Scientist: The target is the protein listed as "Chromosome 4, complete genome" from the Fusarium sambucinum species complex, possibly one domain of it: MYTAPGILTLTGSNRMTLTFIIDDVHFTLTGNINPAMPPFKANQVILTYNNVHELSSTVSFEGQIGPNNFKLNLENGVTAEGYLDFPISPASRISGSGTWSQN

The starting antibody Fv, numbered sequentially along each chain, is: VH: QVQLVQSGAEVKKPGASVKVSCKASGYTDTNSFLNWMRQAPGQGLEWMGWIYLKKGVGTYADKFQGRVTFTLDTSISTAYMELSRLRSDDTAVYYCARRAPLEGPGFVTMGIWGQGTLVTVSS VL: DVVMTQSPLSLPVTLGQPASISCRSSQSVLEIDGQKYLHWYLQKPGQSPQLLIYLASNRASGVPDRFSGSGSGTDFTLKISRVEAEDVGVYYCMQNYGTRYTFGQGTKLEIK

Co-folded model of the target and the binder:
């Protein structure tokens, strides 16, 4: 089991971006959430994964955002969680899908 | 309301290790991060990394990777920073710091700081 | 890592006069929503650092209104409209836009 630091951003009402650094490579999950939420950011995020090959392709996810923290569970067992920069009330249960990329 | 109380000053020889404690008191949330910084005499602040308090996993600045370990004992609300293979240029005051819980001052950044722990490394 | 560069590093000021401290980042600390993840800390002699300004321009609780912060992108400024004796110490800018935090070198403010 491995972990990586990252950040989470939601822009507009539903565009989610997660970026993690593993061995100086940036792994980014870009996707959309449902239902829509106010914009938010988390600068302190922990990704938990068993193998870097899990950070590829298109995946679905579900989780909870707020009031002070968040947790996302990807369908392949990868998780992302952390502390929100600003509290969000009420908390919202969300789902969505996204696609991994790296550079 | 939240206070961070650090362990006392330490004197070490080169090649040794030091373990600094940071105990939280007052109301705290467990879904937060604790940062570690240091400050060499007459010099500026340097971020060493952070530990996620919910899972006890650390993230370290590149300079310290391989020499520093952050750990947590949740039963006594205490975090630890251990720095190994000490050199004379590791002489510094070491700080822990975290965001204020909820809507307090510094909730987006480090608003709560420990008092600092002087570690002196000399032969 | 994002490098934070402060100027001046030493700032002697006559009591009652204004002071200005500059902080420049090697990369933008501006978020899409306009939040600026740049903060100012004051470390008074013999004390731990204390938060002064957060998100570029917001005063922390208990900070006098003679302190103000401004800036965007890569260029940020802390101003003190009238320096008082209690303002002596070292001022640091710090960014936490990304996953790694960095401090400026510090600016030592002294009364001359």
């Amino acid at each position: 089991m491995y972990t990586a630091p990252g950040i989470l951003t939601l822009t507009g009402s539903n565009r989610m971006t997660l970026t993690f650094i593993i061995d100086d490579v940036h792994f980014t999950l870009t996707g959309n959430i449902n239902p829509a939420m106010p914009p938010f950011k988390a600068n302190q995020v922990i990704l938990t994964y068993n193998n870097v090959h899990e950070l590829s392709s298109t995946v679905s996810f579900e989780g909870q955002i707020g009031p002070n923290n968040f947790k996302l569970n990807l369908e392949n067992g990868v998780t992302a969680e952390g502390y929100l920069d600003f509290p969000i009330s009420p908390a919202s249960r969300i789902s969505g899908s996204g696609t991994w990329s790296q550079n | 309301q939240v206070q961070l109380v650090q362990s006392g000053a330490e004197v070490k020889k080169p090649g040794a290790s030091v373990k600094v404690s940071c105990k939280a008191s007052g109301y705290t949330d467990t879904n937060s991060f604790l940062n570690w910084m240091r400050q060499a005499p007459g010099q500026g602040l340097e971020w060493m990394g952070w530990i996620y308090l919910k899972k006890g996993v650390g993230t370290y600045a590149d300079k310290f990777q391989g020499r520093v370990t952050f750990t947590l004992d949740t039963s006594i609300s205490t975090a630890y920073m251990e720095l190994s293979r000490l050199r004379s240029d590791d002489t510094a005051v070491y700080y822990c710091a975290r965001r204020a819980p909820l809507e307090g001052p510094g909730f987006v950044t480090m608003g709560i700081w420990g008092q600092g722990t002087l570690v002196t490394v000399s032969s | 890592d994002v490098v934070m560069t402060q100027s001046p590093l030493s700032l002697p000021v006559t009591l009652g006069q204004p002071a200005s401290i500059s902080c420049r980042s090697s990369q933008s600390v501006l978020e899409i929503d306009g939040q600026k993840y740049l903060h100012w800390y004051l470390q008074k002699p013999g004390q731990s650092p204390q938060l002064l300004i957060y998100l570029a321009s917001n005063r922390a609780s208990g900070v006098p209104d003679r302190f103000s912060g401004s800036g965007s992108g890569t260029d940020f400024t802390l101003k003190i409209s009238r320096v008082e004796a209690e303002d002596v110490g070292v001022y640091y800018c710090m960014q936490n836009y990304g996953t790694r935090y960095t401090f400026g070198q510090g600016t030592k403010l002294e009364i001359k």

Colleague: Every effect rests on how a model judges the interface, so structures and outcomes alike are computed, not measured.

Scientist: What does heavy F33->R + light Q35->M + light T99->Y do in the first round?

Colleague: It is predicted to bind far worse. Originally, heavy F33 lies against target Q44, I46 and Y83, light Q35 against target F86, and light T99 against target P5 and G6. The variant cannot be placed reliably, and no single mutation can be blamed.

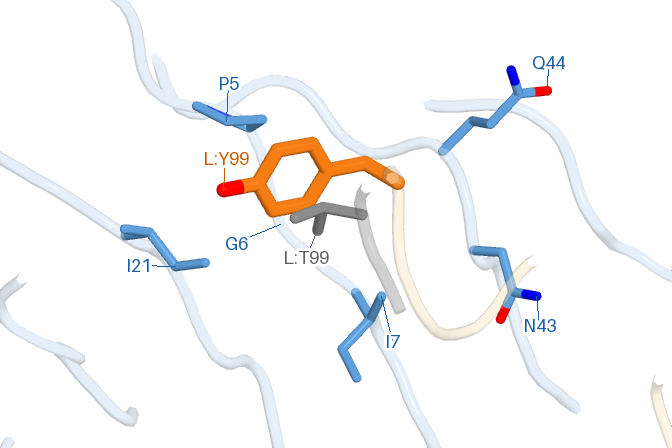
Light T99->Y overlaid on the earlier pose near target P5, G6 and I7, with the old side chain gray, the new orange and the target blue. Each close-up shows one of several predicted models, with close polar atoms joined by dashes; the text goes by what most predictions agree on, which may be fewer bonds.

Scientist: And heavy K54->Y, in CDR-H2?

Colleague: That is a poorer predicted binder. Lysine forms a salt bridge with target E81, which tyrosine only grazes, so the positive charge probably matters. Some light-chain packing disappears too.

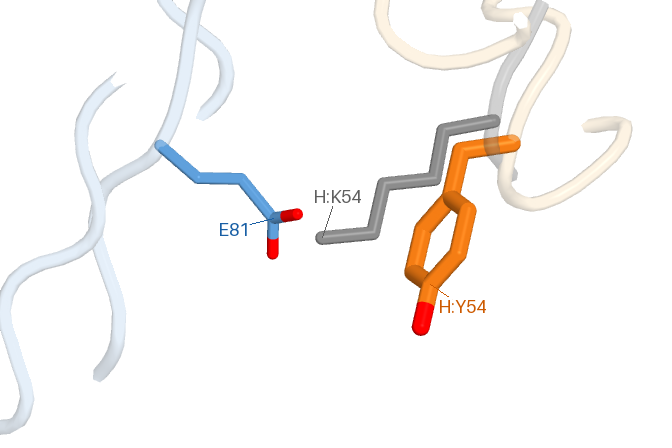
Heavy K54->Y beside target E81.

Scientist: What about light L55->Y, in CDR-L2?

Colleague: It is predicted to bind worse. Leucine's packing against target F86 gives way to a hydrogen bond with target D85, and light Q35 and Y37 lose packing nearby. The polar bond apparently cannot repay those losses.

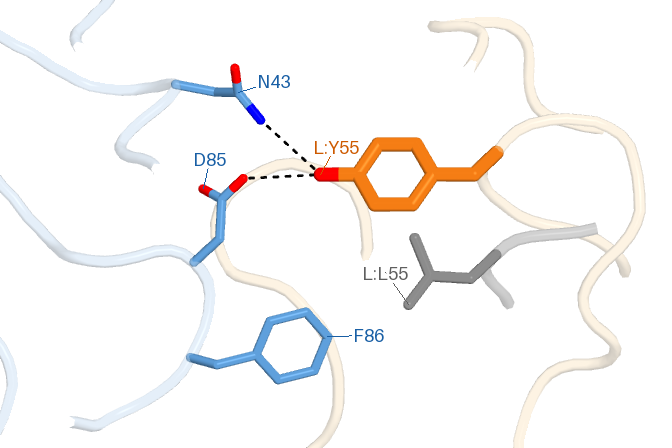
Light L55->Y with target N43, D85 and F86.

Scientist: How does light I32->N fare in CDR-L1?

Colleague: Predicted binding is about the same. Isoleucine has no stable contact, and asparagine merely brushes target T11. Salt bridges appear elsewhere without evident benefit, and the starting design remains the template.

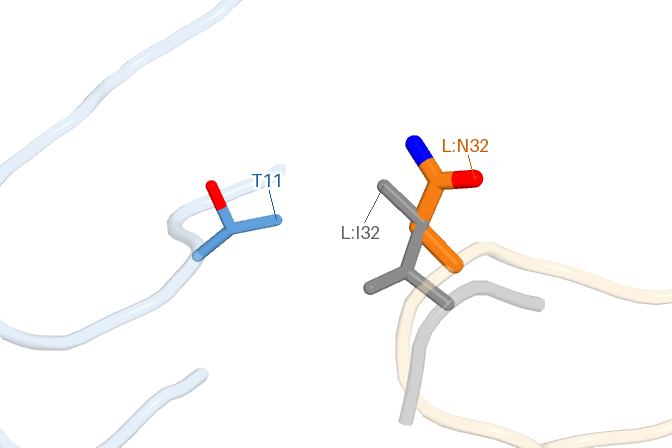
Light I32->N near target T11.

Scientist: What comes of heavy P105->G + light I32->F + light D33->E?

Colleague: This is a far better predicted binder and becomes the template. None of the old residues holds a steady contact. Now light F32 nestles against target T9, P39, F40 and K41, and light E33 meets target P39, while heavy G105 stays unengaged. The broad aromatic ring plausibly helps, but this round cannot separate the mutations.

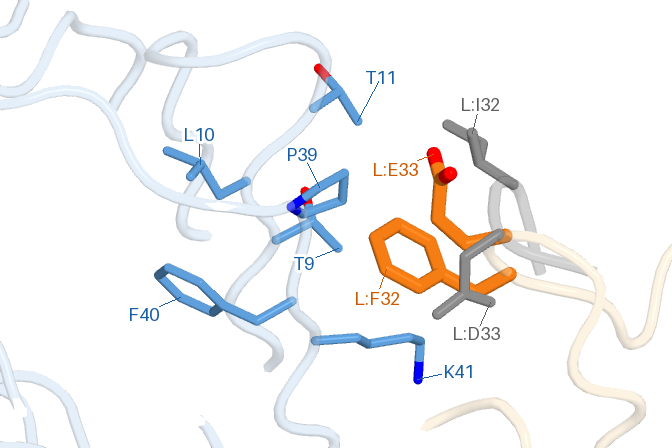
Light I32->F + light D33->E near target T9, P39, F40 and K41, with the old binder overlaid on the new pose.

Scientist: On that template, what about heavy R99->S + light F32->P + light Y101->H?

Colleague: Predicted binding is far worse. The mutations remove the light F32 ring, the heavy R99 side chain resting on target Y83, and the light Y101 side chain skimming target Q44. With no trustworthy pose, their individual costs are unclear.

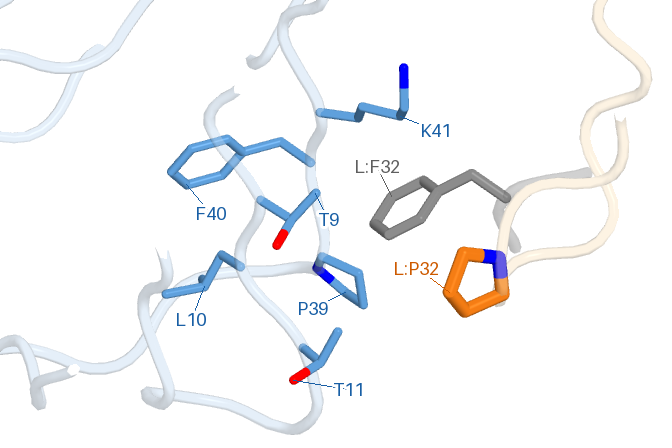
Light F32->P overlaid on the earlier pose near target T9, P39, F40 and K41.

Scientist: And light F32->I alone?

Colleague: That reversal is predicted to bind far worse. Isoleucine reaches target T9 and K41 but misses P39 and F40, and contacts gained elsewhere do not compensate. This isolates the value of phenylalanine, whose flat ring seems to span a patch too wide for a shorter, branched side chain.

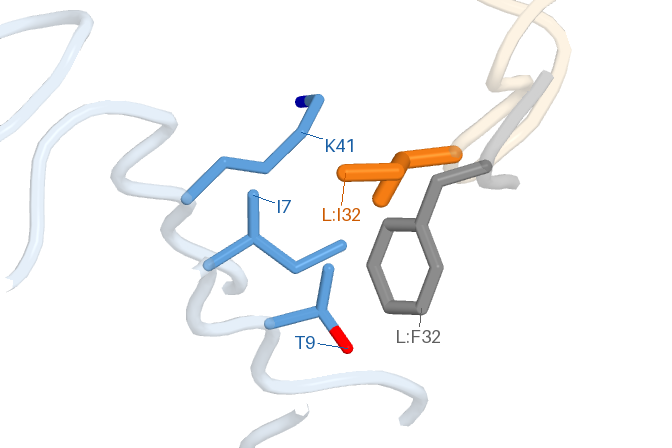
Light F32->I near target I7, T9 and K41, with the old binder overlaid on the new pose.

Scientist: What does light Y97->N do in CDR-L3?

Colleague: It leaves predicted binding essentially unchanged, so the template keeps tyrosine. That ring leans on target K41, whereas asparagine makes no lasting contact, suggesting this packing is dispensable.

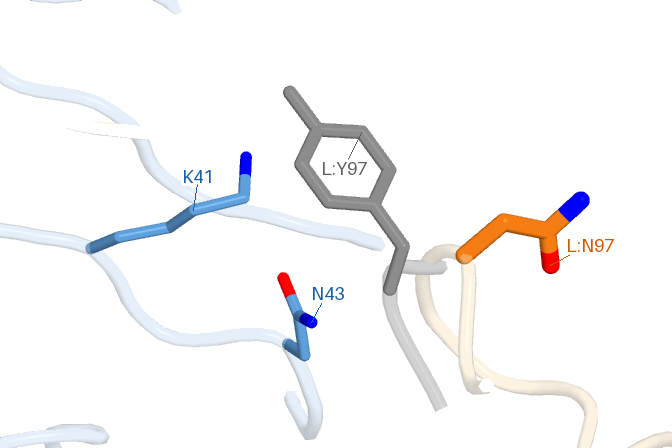
Light Y97->N with target K41 and N43.

Scientist: How about heavy Y52->H + light N96->L + light Y101->R?

Colleague: It is a far poorer predicted binder. In the template, heavy Y52 lies against target I46 and hydrogen-bonds to target E81, while light N96 and Y101 only graze target N43 and Q44, respectively. The variant's placement is too uncertain to show which loss matters.

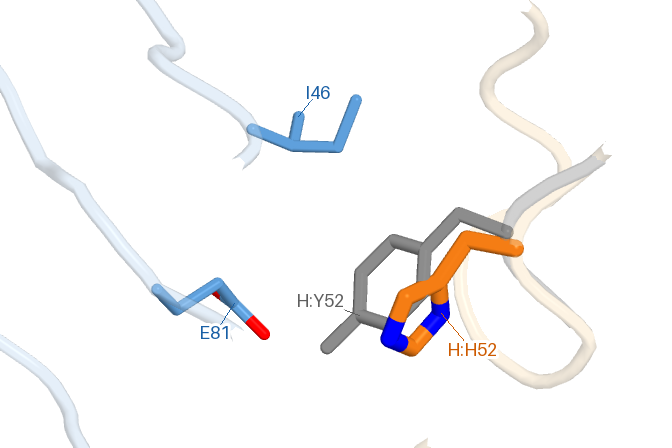
Heavy Y52->H overlaid on the earlier pose beside target I46 and E81.

Scientist: What happens with light Y37->R, in CDR-L1?

Colleague: This mutation alone is predicted to bind far worse. Tyrosine both packs against target D85 and hydrogen-bonds to it. Arginine might seem a natural partner for aspartate, yet no reliable pose emerges, so shape and bonding geometry may count for more than charge here.

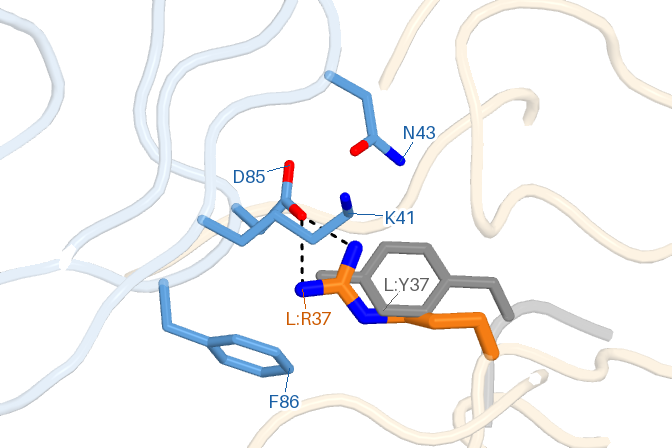
Light Y37->R with target K41, N43, D85 and F86.

Scientist: And heavy N31->A, in CDR-H1?

Colleague: It is predicted to bind about as well, and is not carried forward. Either residue only skims target N69 and Y83, so there seems little to lose.

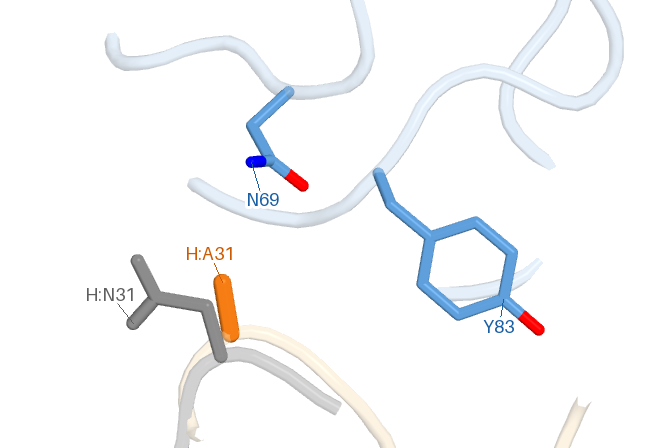
Heavy N31->A near target N69 and Y83.

Scientist: What about the round with heavy Y52->I + heavy G105->D + light G98->L?

Colleague: The result is a poorer predicted binder. Heavy I52 keeps contact with target I46 but has no hydroxyl to bond with target E81, and heavy K55 and V57 lose contacts too. Light L98 gains packing against target I7, while heavy D105 stays unengaged. The lost hydrogen bond is a plausible cause, though not an isolated one.

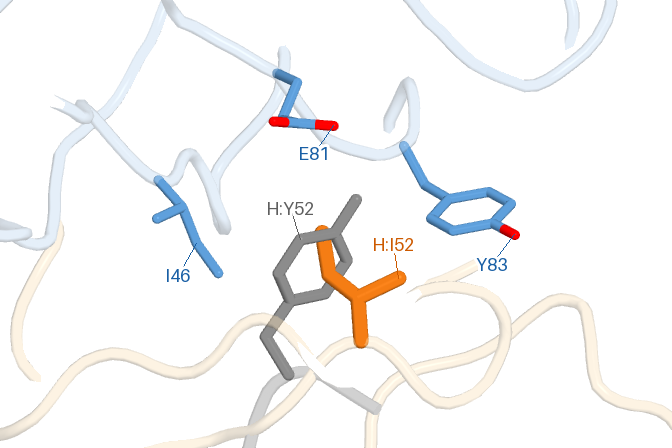
Heavy Y52->I with target I46, E81 and Y83.

Scientist: How does heavy F33->M turn out in CDR-H1?

Colleague: It is predicted to bind worse. Methionine still meets target Q44 but loses target I46. Being hydrophobic is apparently not enough, as the rigid ring covers more of this strand.

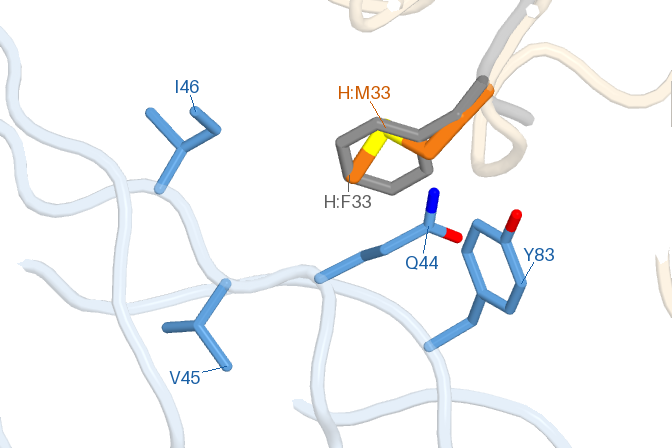
Heavy F33->M with target Q44, I46 and Y83.

Scientist: And heavy G104->D + light F32->I + light Q35->L?

Colleague: That makes a far poorer predicted binder. Light I32 again misses target P39 and F40, light 35 switches from target F86 to K41, and heavy 104 has no stable contact either way. Since light F32->I is so costly alone, it could explain much of the drop.

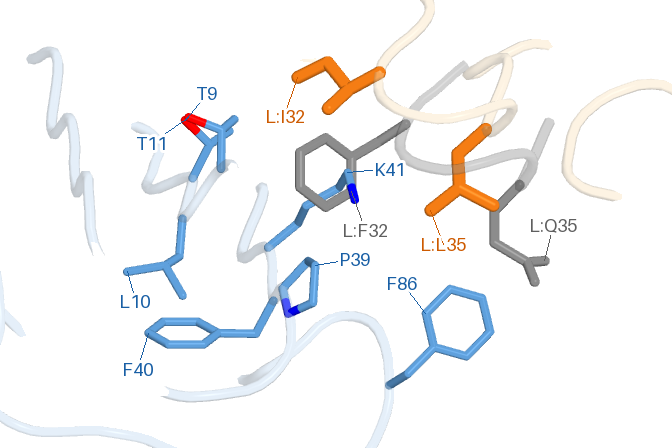
Light F32->I + light Q35->L near target T9, P39, F40, K41 and F86.

Scientist: What does light T99->P do in CDR-L3?

Colleague: It is predicted to bind better and joins the template. Proline keeps threonine's contacts with target P5 and G6 and adds target I7, although heavy K55 loses its hydrogen bond to target T48. The compact, nonpolar ring probably suits this stretch of strand, and may also steady the antibody loop.

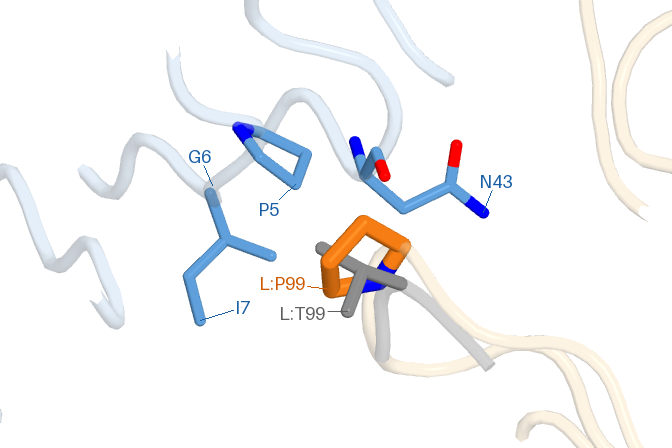
Light T99->P with target P5, G6 and I7.

Scientist: From there, what about heavy S32->L + heavy Y52->R + heavy F107->I?

Colleague: Predicted binding is far worse, and the pose moves. Heavy F107 in CDR-H3 spreads over target Y83, D85, F86 and P87, whereas isoleucine offers only a backbone hydrogen bond to target D85. Heavy R52 forms a salt bridge with target E81, but heavy K54 loses its own. Heavy 32 stays against target Y83. Losing either aromatic ring could be responsible.

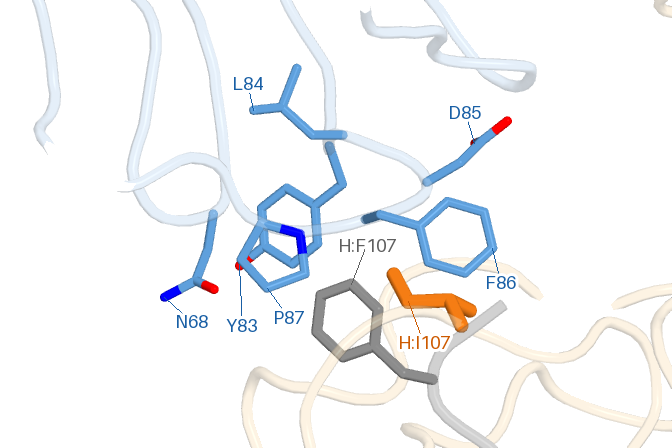
Heavy F107->I with target Y83, D85, F86 and P87.

Scientist: How does heavy T59->L + light G98->Q + light P99->A compare?

Colleague: It is a poorer predicted binder. Heavy 59 still rests on target P5, and light 98 remains marginal, but light A99 gives up proline's close fit to target P5, G6 and I7. That is the likeliest cause, though the mutations come together.

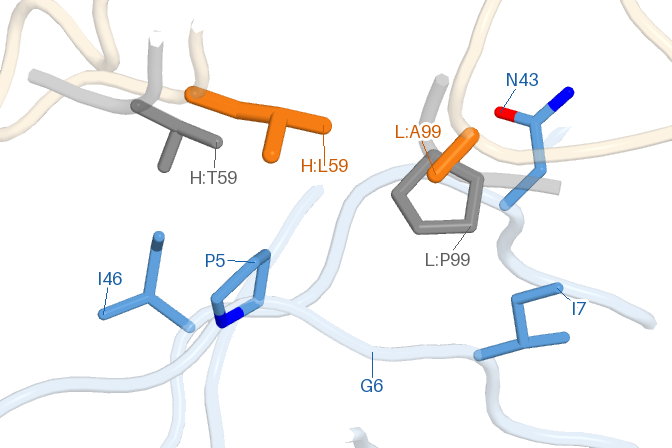
Light P99->A + heavy T59->L near target P5, G6, I7 and I46.

Scientist: And light P99->N?

Colleague: It is predicted to bind worse. The polar asparagine only brushes the strand that proline covers, and light N96 and Y97 lose their backbone hydrogen bonds to target N43 and K41. This fits the idea that proline both supplies packing and holds CDR-L3 in shape.

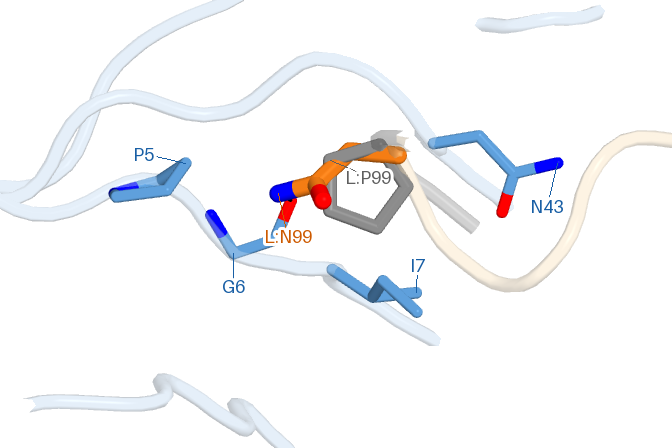
Light P99->N with target P5, G6, I7 and N43.

Scientist: Which design is best overall?

Colleague: The one carrying heavy P105->G + light I32->F + light D33->E + light T99->P. It is predicted to bind far better than the start, with a confidently modelled interface: VH: QVQLVQSGAEVKKPGASVKVSCKASGYTDTNSFLNWMRQAPGQGLEWMGWIYLKKGVGTYADKFQGRVTFTLDTSISTAYMELSRLRSDDTAVYYCARRAPLEGGGFVTMGIWGQGTLVTVSS VL: DVVMTQSPLSLPVTLGQPASISCRSSQSVLEFEGQKYLHWYLQKPGQSPQLLIYLASNRASGVPDRFSGSGSGTDFTLKISRVEAEDVGVYYCMQNYGPRYTFGQGTKLEIK

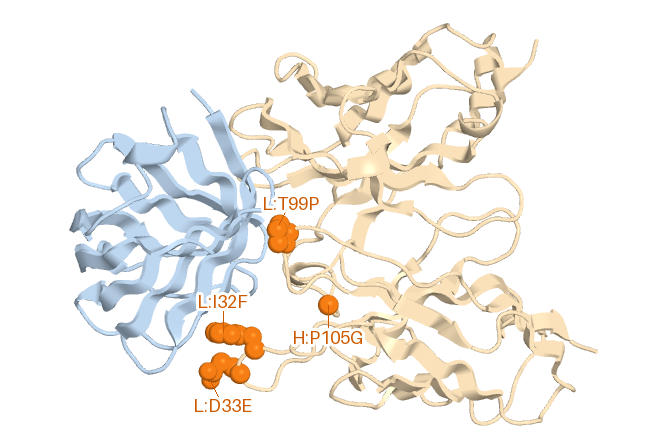
The whole final complex, with the target pale blue, the binder pale orange and side chains that differ from the start as orange spheres.

Scientist: So what does this target want from a binder?

Colleague: The predictions favor aromatic rings at particular sites: light F32 across target T9, P39, F40 and K41, light Y37 at target D85, and heavy F33 over target Q44 and I46. They also favor proline at light 99 against target P5 to I7, leucine at light 55 against target F86, and a positive heavy K54 beside target E81. Heavy Y52 and F107 look worth keeping, though that evidence comes only from combined mutations.

Heavy 31 and light 97 tolerate the smaller residues tried. The predictions disfavor replacing the key rings with aliphatic side chains, trading snug nonpolar packing for a polar group, or swapping light Y37 for arginine just because an acidic residue is near.